The starting design was an 81-residue helical minibinder against sugar fermentation stimulation protein B (Ner-like protein) from Enterobacterales.

Target sequence: MNNVRNDWHQADIIAALRKRGTTLAAVSREAGLSSSTLANTLSRPWPKGEWIIANYLEIYPSEIWPSCYFDS

Starting binder: SSKSVSVKESVEIFSQLAEVAKKRGDNGKYNFFRKLLKHLSAEVLEMFSGLVKELQKKGLSESEIARIVFKALKKYLESDQ

This is the structural model for those sequences.
């Protein structure tokens, strides 16, 4: 059973942020971006946005989106 | 943010990635990693060095790590669009 491609669902990302007392909109503003900017990361590829989210969660983006980093 | 990887260690990591690319004859990746050592901020170097160490812990080969990090870093630097 191969779990390398088990990317997090958008809901899991949002829930993980809420467990740390924040939201996508708040993280986006703290990074100097508009409130909606990081939501675009969840709908289209944006590596800098992915790193911003991953850094707030204190994990690497390869854990959240393994399909983008490892062979399919 | 954690600063577990020093700037000196980060430079050594990227120099090793460049040498892996050179040994494989991939002059494009070699030049990419070598030039980046002169131009990346310490913060970005530390971020991607941490990724290298995480991939090493997962048991990936040097060539796989170089490929993954090259792709990820190139996309990161291009993501202003």
């Amino acid at each position: 059973m191969n779990n390398v491609r088990n990317d997090w669902h958008q809901a899991d990302i949002i829930a993980a942020l809420r467990k740390r007392g924040t939201t996508l909109a708040a993280v986006s503003r703290e990074a100097g971006l508009s409130s909606s900017t990081l939501a675009n990361t969840l709908s289209r590829p944006w590596p800098k946005g992915e790193w911003i989210i991953a850094n707030y969660l204190e994990i690497y983006p390869s854990e959240i989106w393994p399909s983008c980093y490892f062979d399919s | 943010s954690s600063k577990s990887v020093s700037v000196k260690e980060s430079v050594e990591i990227f120099s090793q990635l460049a040498e892996v690319a050179k040994k494989r004859g991939d002059n494009g990746k070699y030049n990419f990693f070598r030039k980046l050592l002169k131009h990346l901020s310490a913060e970005v170097l530390e971020m991607f060095s941490g990724l290298v160490k995480e991939l090493q812990k997962k048991g990936l080969s040097e060539s796989e790590i170089a490929r993954i990090v090259f792709k990820a870093l190139k996309k990161y630097l291009e993501s202003d669009q």

The binder sat on the target through helices 3 and 4. Helix 3 covered the target's Trp51 and Tyr60 and reached Phe70, while helix 4 ran from the target's Tyr69 and Phe70 toward Pro47 and Lys48. All structures and binding effects here were computed, and none was measured experimentally. Each candidate was made from, and compared with, the best design so far, called the reference.

## Candidate 1: M47V/K75F

The binder's Met47 lay against target Trp51, and its Lys75 against target Pro47. In terms of predicted binding, M47V/K75F made the binder far inferior to the reference. No reliable pose emerged. Short, branched valine may have covered the tryptophan poorly, though either edit could have been responsible.

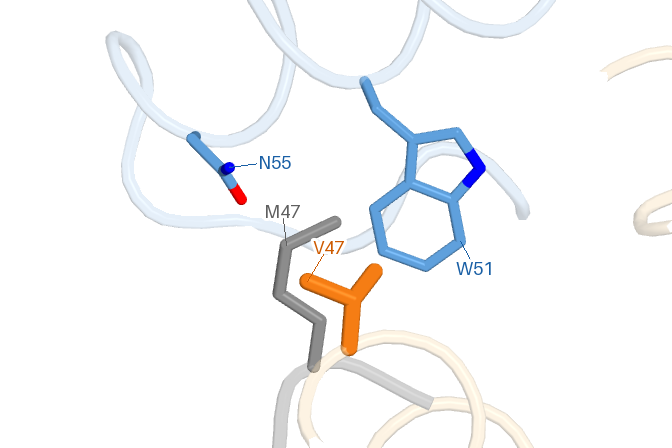
M47V near target Trp51 and Asn55, with the old side chain gray, the new one orange and target residues blue. Only one of the repeated predictions is pictured each time, with dashes for its possible hydrogen bonds; only those that persist from model to model count as bonds in the text.

## Candidate 2: M47S/F48V

Binder residues Met47 and Phe48 both rested on target Trp51. Given M47S/F48V, the binder was expected to bind far worse. It could not be placed with confidence, plausibly because shrinking both side chains removed much of the nonpolar cover for the indole ring.

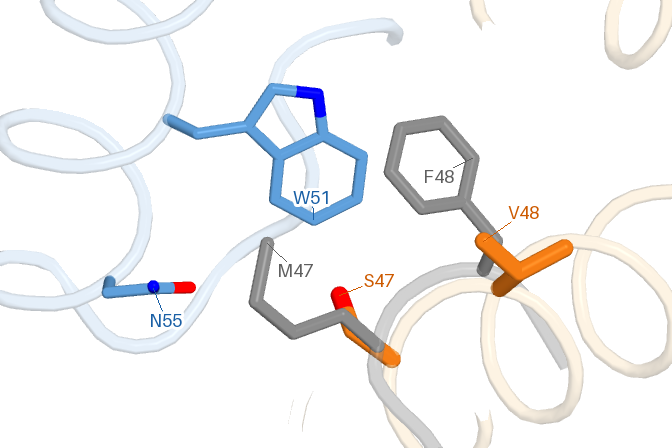
M47S/F48V laid onto the reference pose, beside target Trp51 and Asn55.

## Candidate 3: S2L/K71R/D80P

In the binder, Ser2 had no stable contact, Lys71 grazed target Cys68, and Asp80 formed a salt bridge with target Lys48. For the S2L/K71R/D80P variant, modelled binding strength grew, and it became the reference.

Leu2 settled against target Glu58, Ile59 and Tyr60, and Arg71 paired with target Asp71. Pro80 traded the old salt bridge for packing and a backbone hydrogen bond with target Trp46. The wider footprint probably helped, but no single edit could be credited.

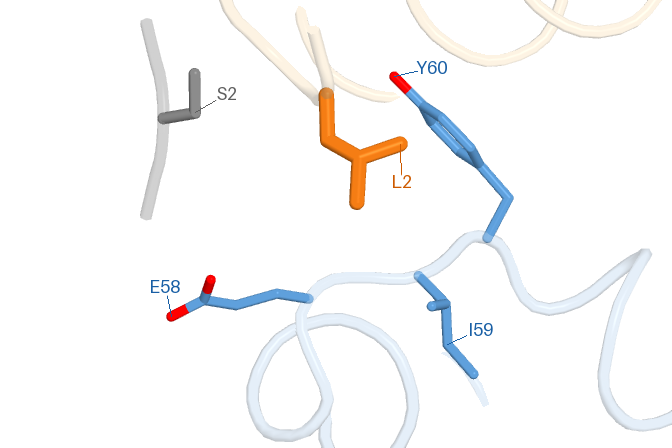
S2L beside target Glu58, Ile59 and Tyr60, with the earlier binder laid onto the candidate's pose.

## Candidate 4: E64R/K75R

On binder helix 4, Glu64 had no lasting contact, and Lys75 now only brushed target Pro47. Predicted affinity after E64R/K75R stood above that of the reference, so both edits were carried forward.

Arg75 lay on target Pro47 and formed a salt bridge with Glu50, while the binder's Arg64 just reached target Phe70 and its Pro80 stopped packing against target Trp46. Arginine's reach and broad charged tip may have suited the site beside the proline, although K75R was never tested alone.

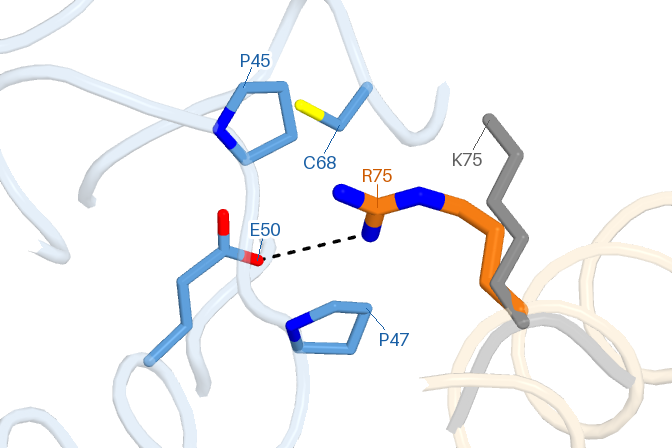
K75R with target Pro45, Pro47, Glu50 and Cys68.

## Candidate 5: K3I/E54R/A72I

The binder's Lys3 grazed target Tyr60, its Glu54 lay on that ring near the like-charged target Glu63, and its Ala72 met target Tyr69. As modelled, K3I/E54R/A72I made a far poorer binder than the reference.

Yet Ile3 made a backbone hydrogen bond to target Tyr60, Arg54 kept the ring contact and paired with target Glu63, and Ile72 stayed on target Tyr69. Binder Arg71 also gained hydrogen bonds to the target backbone. These contacts did not explain the loss, though isoleucine may have crowded a space suited to alanine.

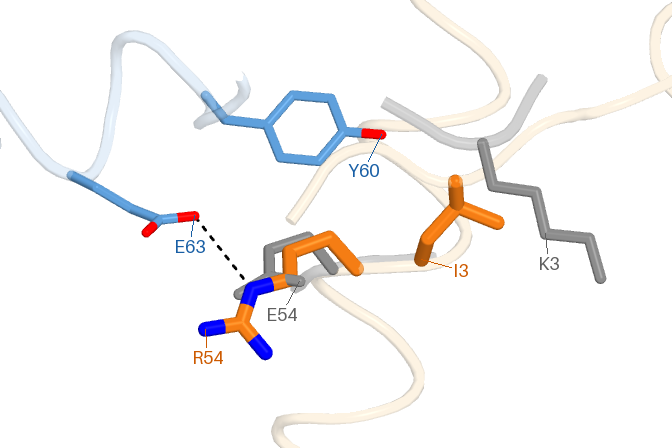
E54R and K3I with target Tyr60 and Glu63.

## Candidate 6: G50F/R71L/S79W

Binder Gly50 made a backbone hydrogen bond to target Tyr60, and Arg71 by now only skimmed target Asp71 and Ser72. Binder Ser79 touched target Pro47 and made a backbone hydrogen bond to Lys48. With G50F/R71L/S79W, the binder was predicted to bind far worse. No dependable pose was found, perhaps because large rings did not fit where small residues had approached the target closely.

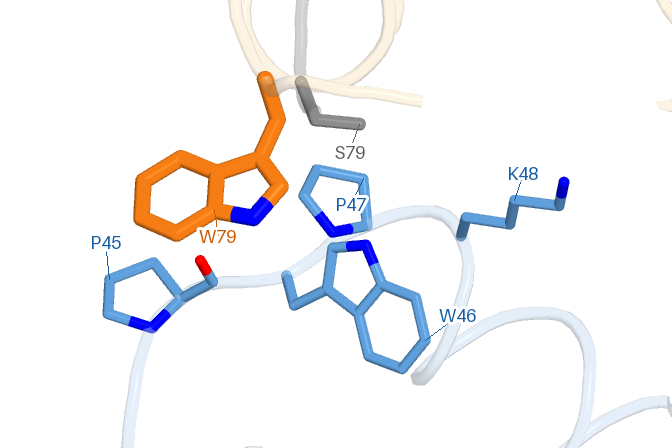
S79W with target Pro45, Trp46, Pro47 and Lys48.

## Candidate 7: L55I/I68M/R71Q

The binder's Leu55 contacted target Phe70, Ile68 spanned target Tyr69 and Phe70, and Arg71 lightly touched target Asp71 and Ser72. For L55I/I68M/R71Q, computed binding strength shrank.

Ile55 and Met68 both reached target Phe70, but Met68 missed target Tyr69 and Gln71 held no steady contact. Binder Gly50 also lost its hydrogen bond to target Tyr60. Together, these modest substitutions apparently loosened the fit.

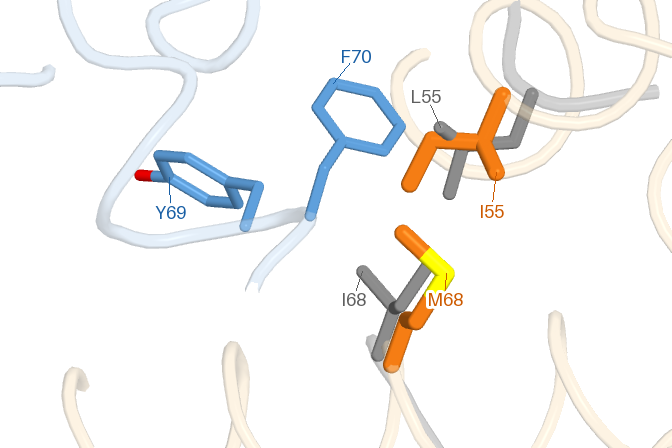
I68M and L55I with target Tyr69 and Phe70.

## Candidate 8: E54R/Y76L

Binder Glu54 lay on target Tyr60 near Glu63, while binder Tyr76 nestled among target Pro47, Lys48 and Trp51. Predicted affinity after E54R/Y76L stood far below that of the reference. The pose was uncertain. Leucine may have failed to replace tyrosine's broad face, but E54R, shared with candidate 5, also remained suspect.

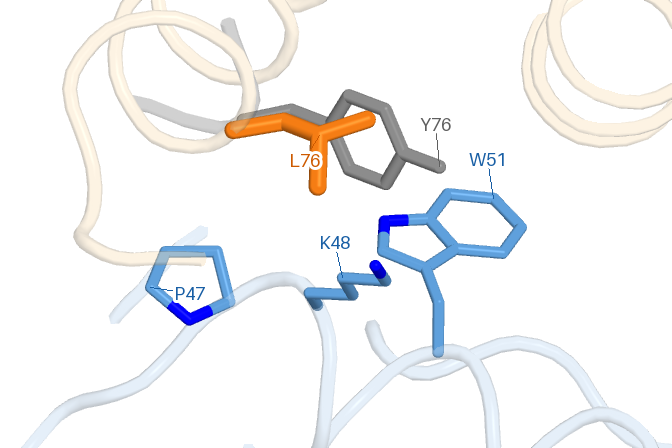
Y76L with target Pro47, Lys48 and Trp51.

## Candidate 9: Q16H/E54H

Gln16, on binder helix 1, had no stable contact, and Glu54 still held its negative charge near target Glu63 while resting on Tyr60. In predicted binding, Q16H/E54H made the binder superior to the reference, which it replaced.

His54 packed against target Tyr60 and Glu63 and hydrogen-bonded to the latter, which also gained a salt bridge from binder Lys58. His16 found no partner. Relieving charge repulsion while keeping the ring contact was thus the likeliest explanation, though the edits were not separated.

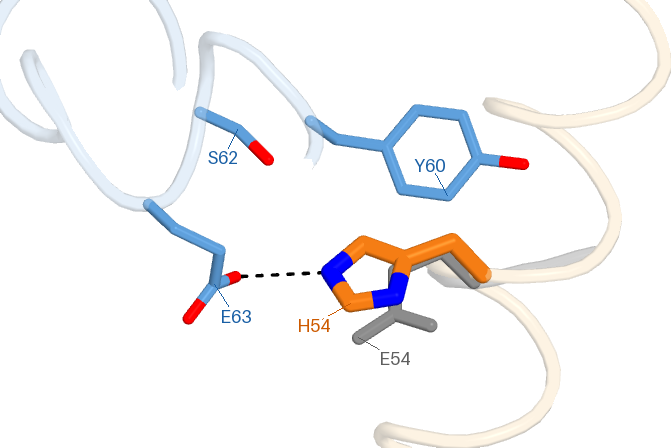
E54H with target Tyr60, Ser62 and Glu63.

## Candidate 10: I68Y/R75N/Y76S

Along binder helix 4, Ile68 met target Tyr69 and Phe70, Arg75 engaged target Pro47 and Glu50, and Tyr76 covered target Pro47, Lys48 and Trp51. Given I68Y/R75N/Y76S, the binder was expected to bind far worse. It had no convincing placement, presumably because packing and charge pairing were disturbed together.

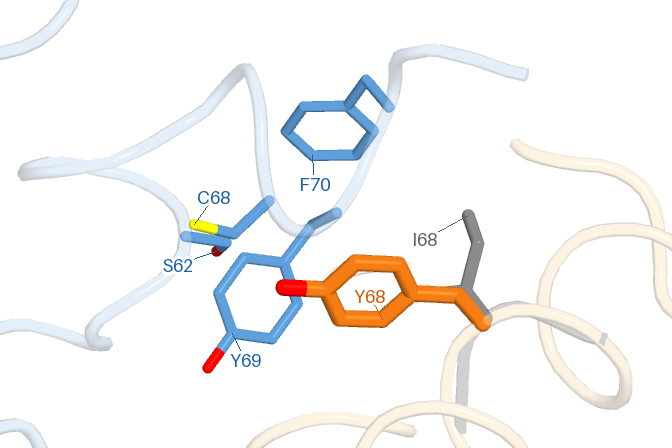
I68Y laid onto the reference pose, with target Ser62, Cys68, Tyr69 and Phe70.

## Candidate 11: F48V/A72L/Q81L

The binder's Phe48 lay on target Trp51 and its Ala72 on target Tyr69, while its Gln81 grazed target Leu33, Trp46 and Lys48. For F48V/A72L/Q81L, modelled binding strength shrank sharply. Without a trustworthy pose the cause stayed open, but losing the ring at binder position 48 echoed candidate 2, and enlarging position 72 echoed candidate 5.

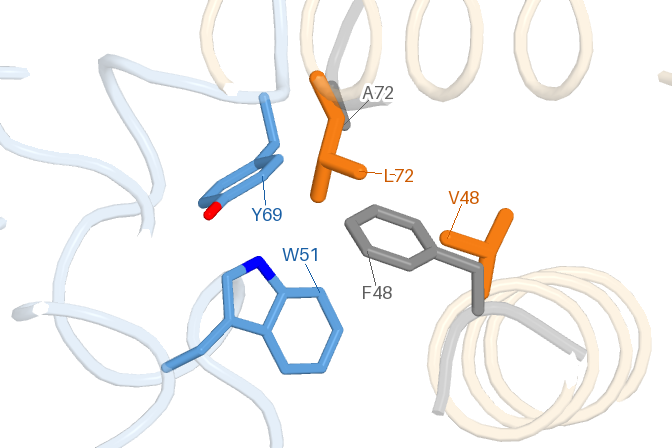
A72L and F48V with target Trp51 and Tyr69.

## Candidate 12: G50S/I68Q/P80L

Binder Gly50 and Pro80 made backbone hydrogen bonds to target Tyr60 and Trp46, respectively, and binder Ile68 rested on target Tyr69 and Phe70. Computed affinity after G50S/I68Q/P80L stood far below that of the reference. The complex could not be modelled reliably. Polar glutamine probably suited the aromatic patch poorly, and replacing glycine and proline may also have altered the backbone.

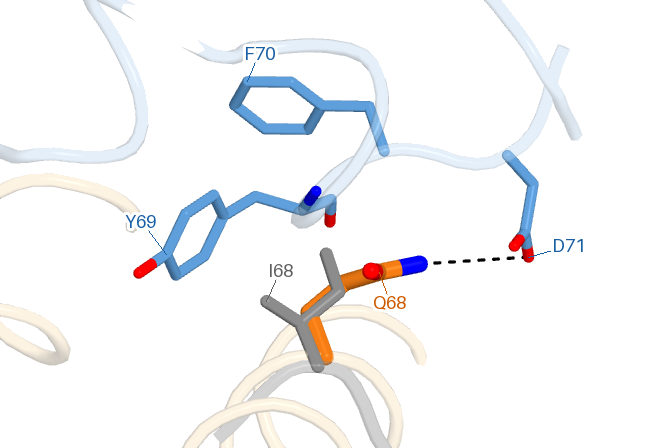
I68Q with target Tyr69, Phe70 and Asp71.

## Candidate 13: L2N/R64Q

The binder's Leu2 lay across target Glu58, Ile59 and Tyr60, whereas its Arg64 only brushed target Phe70. In predicted binding, L2N/R64Q left the binder inferior to the reference. Neither new residue kept a stable contact. Leucine had more packing to lose, making it the likelier cause.

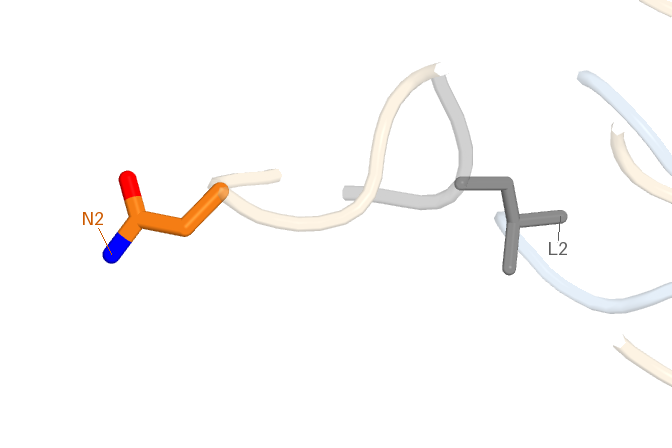
L2N, with the reference laid onto the candidate's pose and no target residue near enough to draw.

## Candidate 14: N27M/S63A

Neither Asn27 on binder helix 2 nor Ser63 on helix 4 steadily touched the target. Given N27M/S63A, the binder was expected to bind about as well, and the reference was retained. The new residues also lacked partners, which probably explained the indifference.

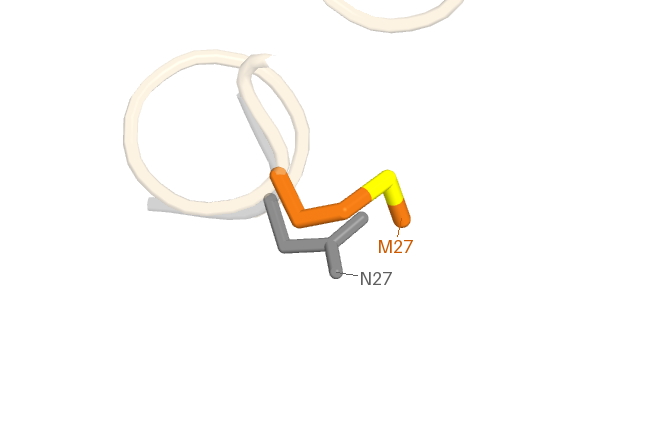
N27M, with no target residue near enough to draw.

## Candidate 15: S1A/H39E

The binder's terminal Ser1 and its His39, on helix 2, had no lasting contacts. For S1A/H39E, predicted binding strength persisted at about the same level, and the edits were not kept. Ala1 merely grazed target Glu58 and binder Glu39 found no partner, apparently too little change to matter.

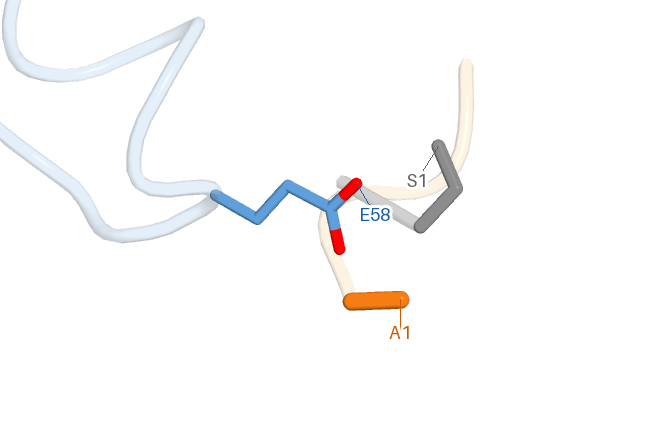
S1A with target Glu58.

## Candidate 16: L2V/R71F/R75M

In the binder, Leu2 covered target Glu58 through Tyr60, Arg71 now hydrogen-bonded to the backbone of target Asp71, and Arg75 engaged target Pro47 and Glu50. Modelled affinity after L2V/R71F/R75M stood far below that of the reference.

The pose shifted, and the binder's Val2 and Phe71 made no steady contacts. Met75 still lay on target Pro47 but could not form the salt bridge. Losing polar anchors along with the leucine's packing likely accounted for the drop.

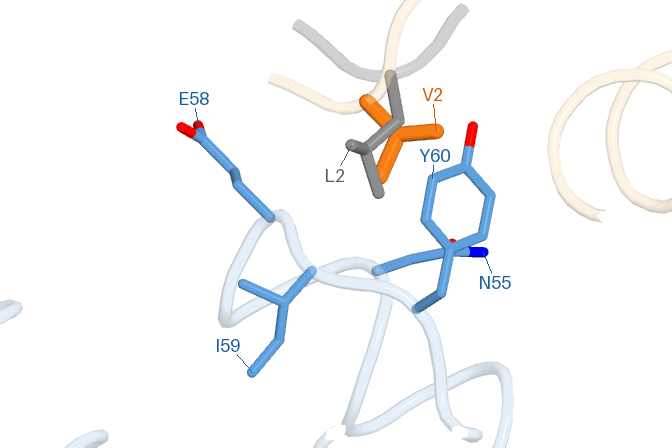
L2V with target Asn55, Glu58, Ile59 and Tyr60.

## Candidate 17: F48M/K58E/R64P

Binder Phe48 rested on target Trp51, Lys58 paired with target Glu63 while lying against Phe70, and binder Arg64 skimmed that same ring. In predicted binding, F48M/K58E/R64P made the binder far inferior to the reference.

Met48 still met target Trp51, but binder Glu58 paired with target Arg5 instead. The binder's His54 and Arg71 lost their hydrogen bonds, and its Tyr76 left target Pro47. Charge reversal near target Glu63 and a proline in helix 4 could each have spread such disruption.

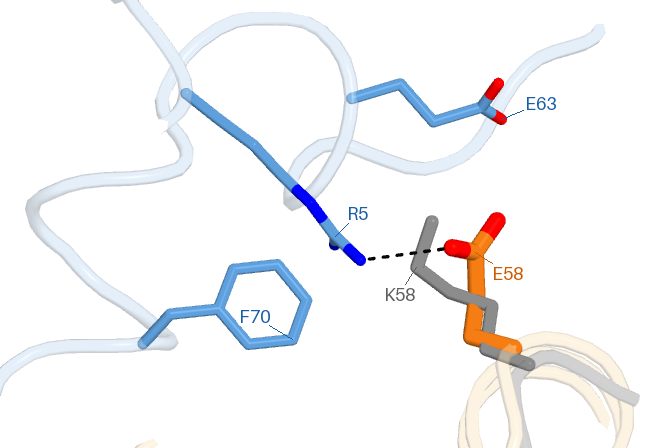
K58E with target Arg5, Glu63 and Phe70.

## The resulting design

Candidate 9 was the best overall, carrying S2L/Q16H/E54H/E64R/K71R/K75R/D80P. It had a confidently modelled interface and was predicted to bind far better than the start.

Final binder: SLKSVSVKESVEIFSHLAEVAKKRGDNGKYNFFRKLLKHLSAEVLEMFSGLVKHLQKKGLSESRIARIVFRALKRYLESPQ

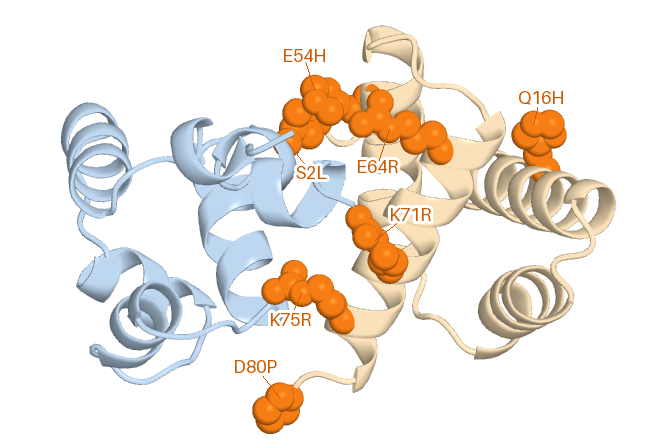
The whole final complex, with the target pale blue, the binder pale orange and side chains that differ from the start as orange spheres.

The predictions favored close nonpolar cover for the target's aromatic residues. Binder Met47, Phe48, Leu51 and Tyr76 surrounded target Trp51, while binder Leu55, Leu60, Ile68 and Ala72 covered the patch formed by target Tyr69 and Phe70. Leucine at binder position 2 extended the packing to target Glu58 through Tyr60, which neither valine nor asparagine did.

Around this core, they favored complementary polar groups: binder His54 and Lys58 facing target Glu63, Arg75 facing target Glu50, and Arg71 reaching target Asp71, with a backbone hydrogen bond between binder Pro80 and target Trp46.

They disfavored candidates that shrank binder positions 47, 48 or 76, enlarged the small residues at 50, 72 or 79, replaced Ile68, put arginine at 54 or proline at 64, or removed the positive charge at 58, 71 or 75. Because every candidate combined edits, these preferences were inferences from grouped changes, and the best-supported pattern was an intact hydrophobic core bordered by positive charges and hydrogen-bond donors facing the target's acidic residues.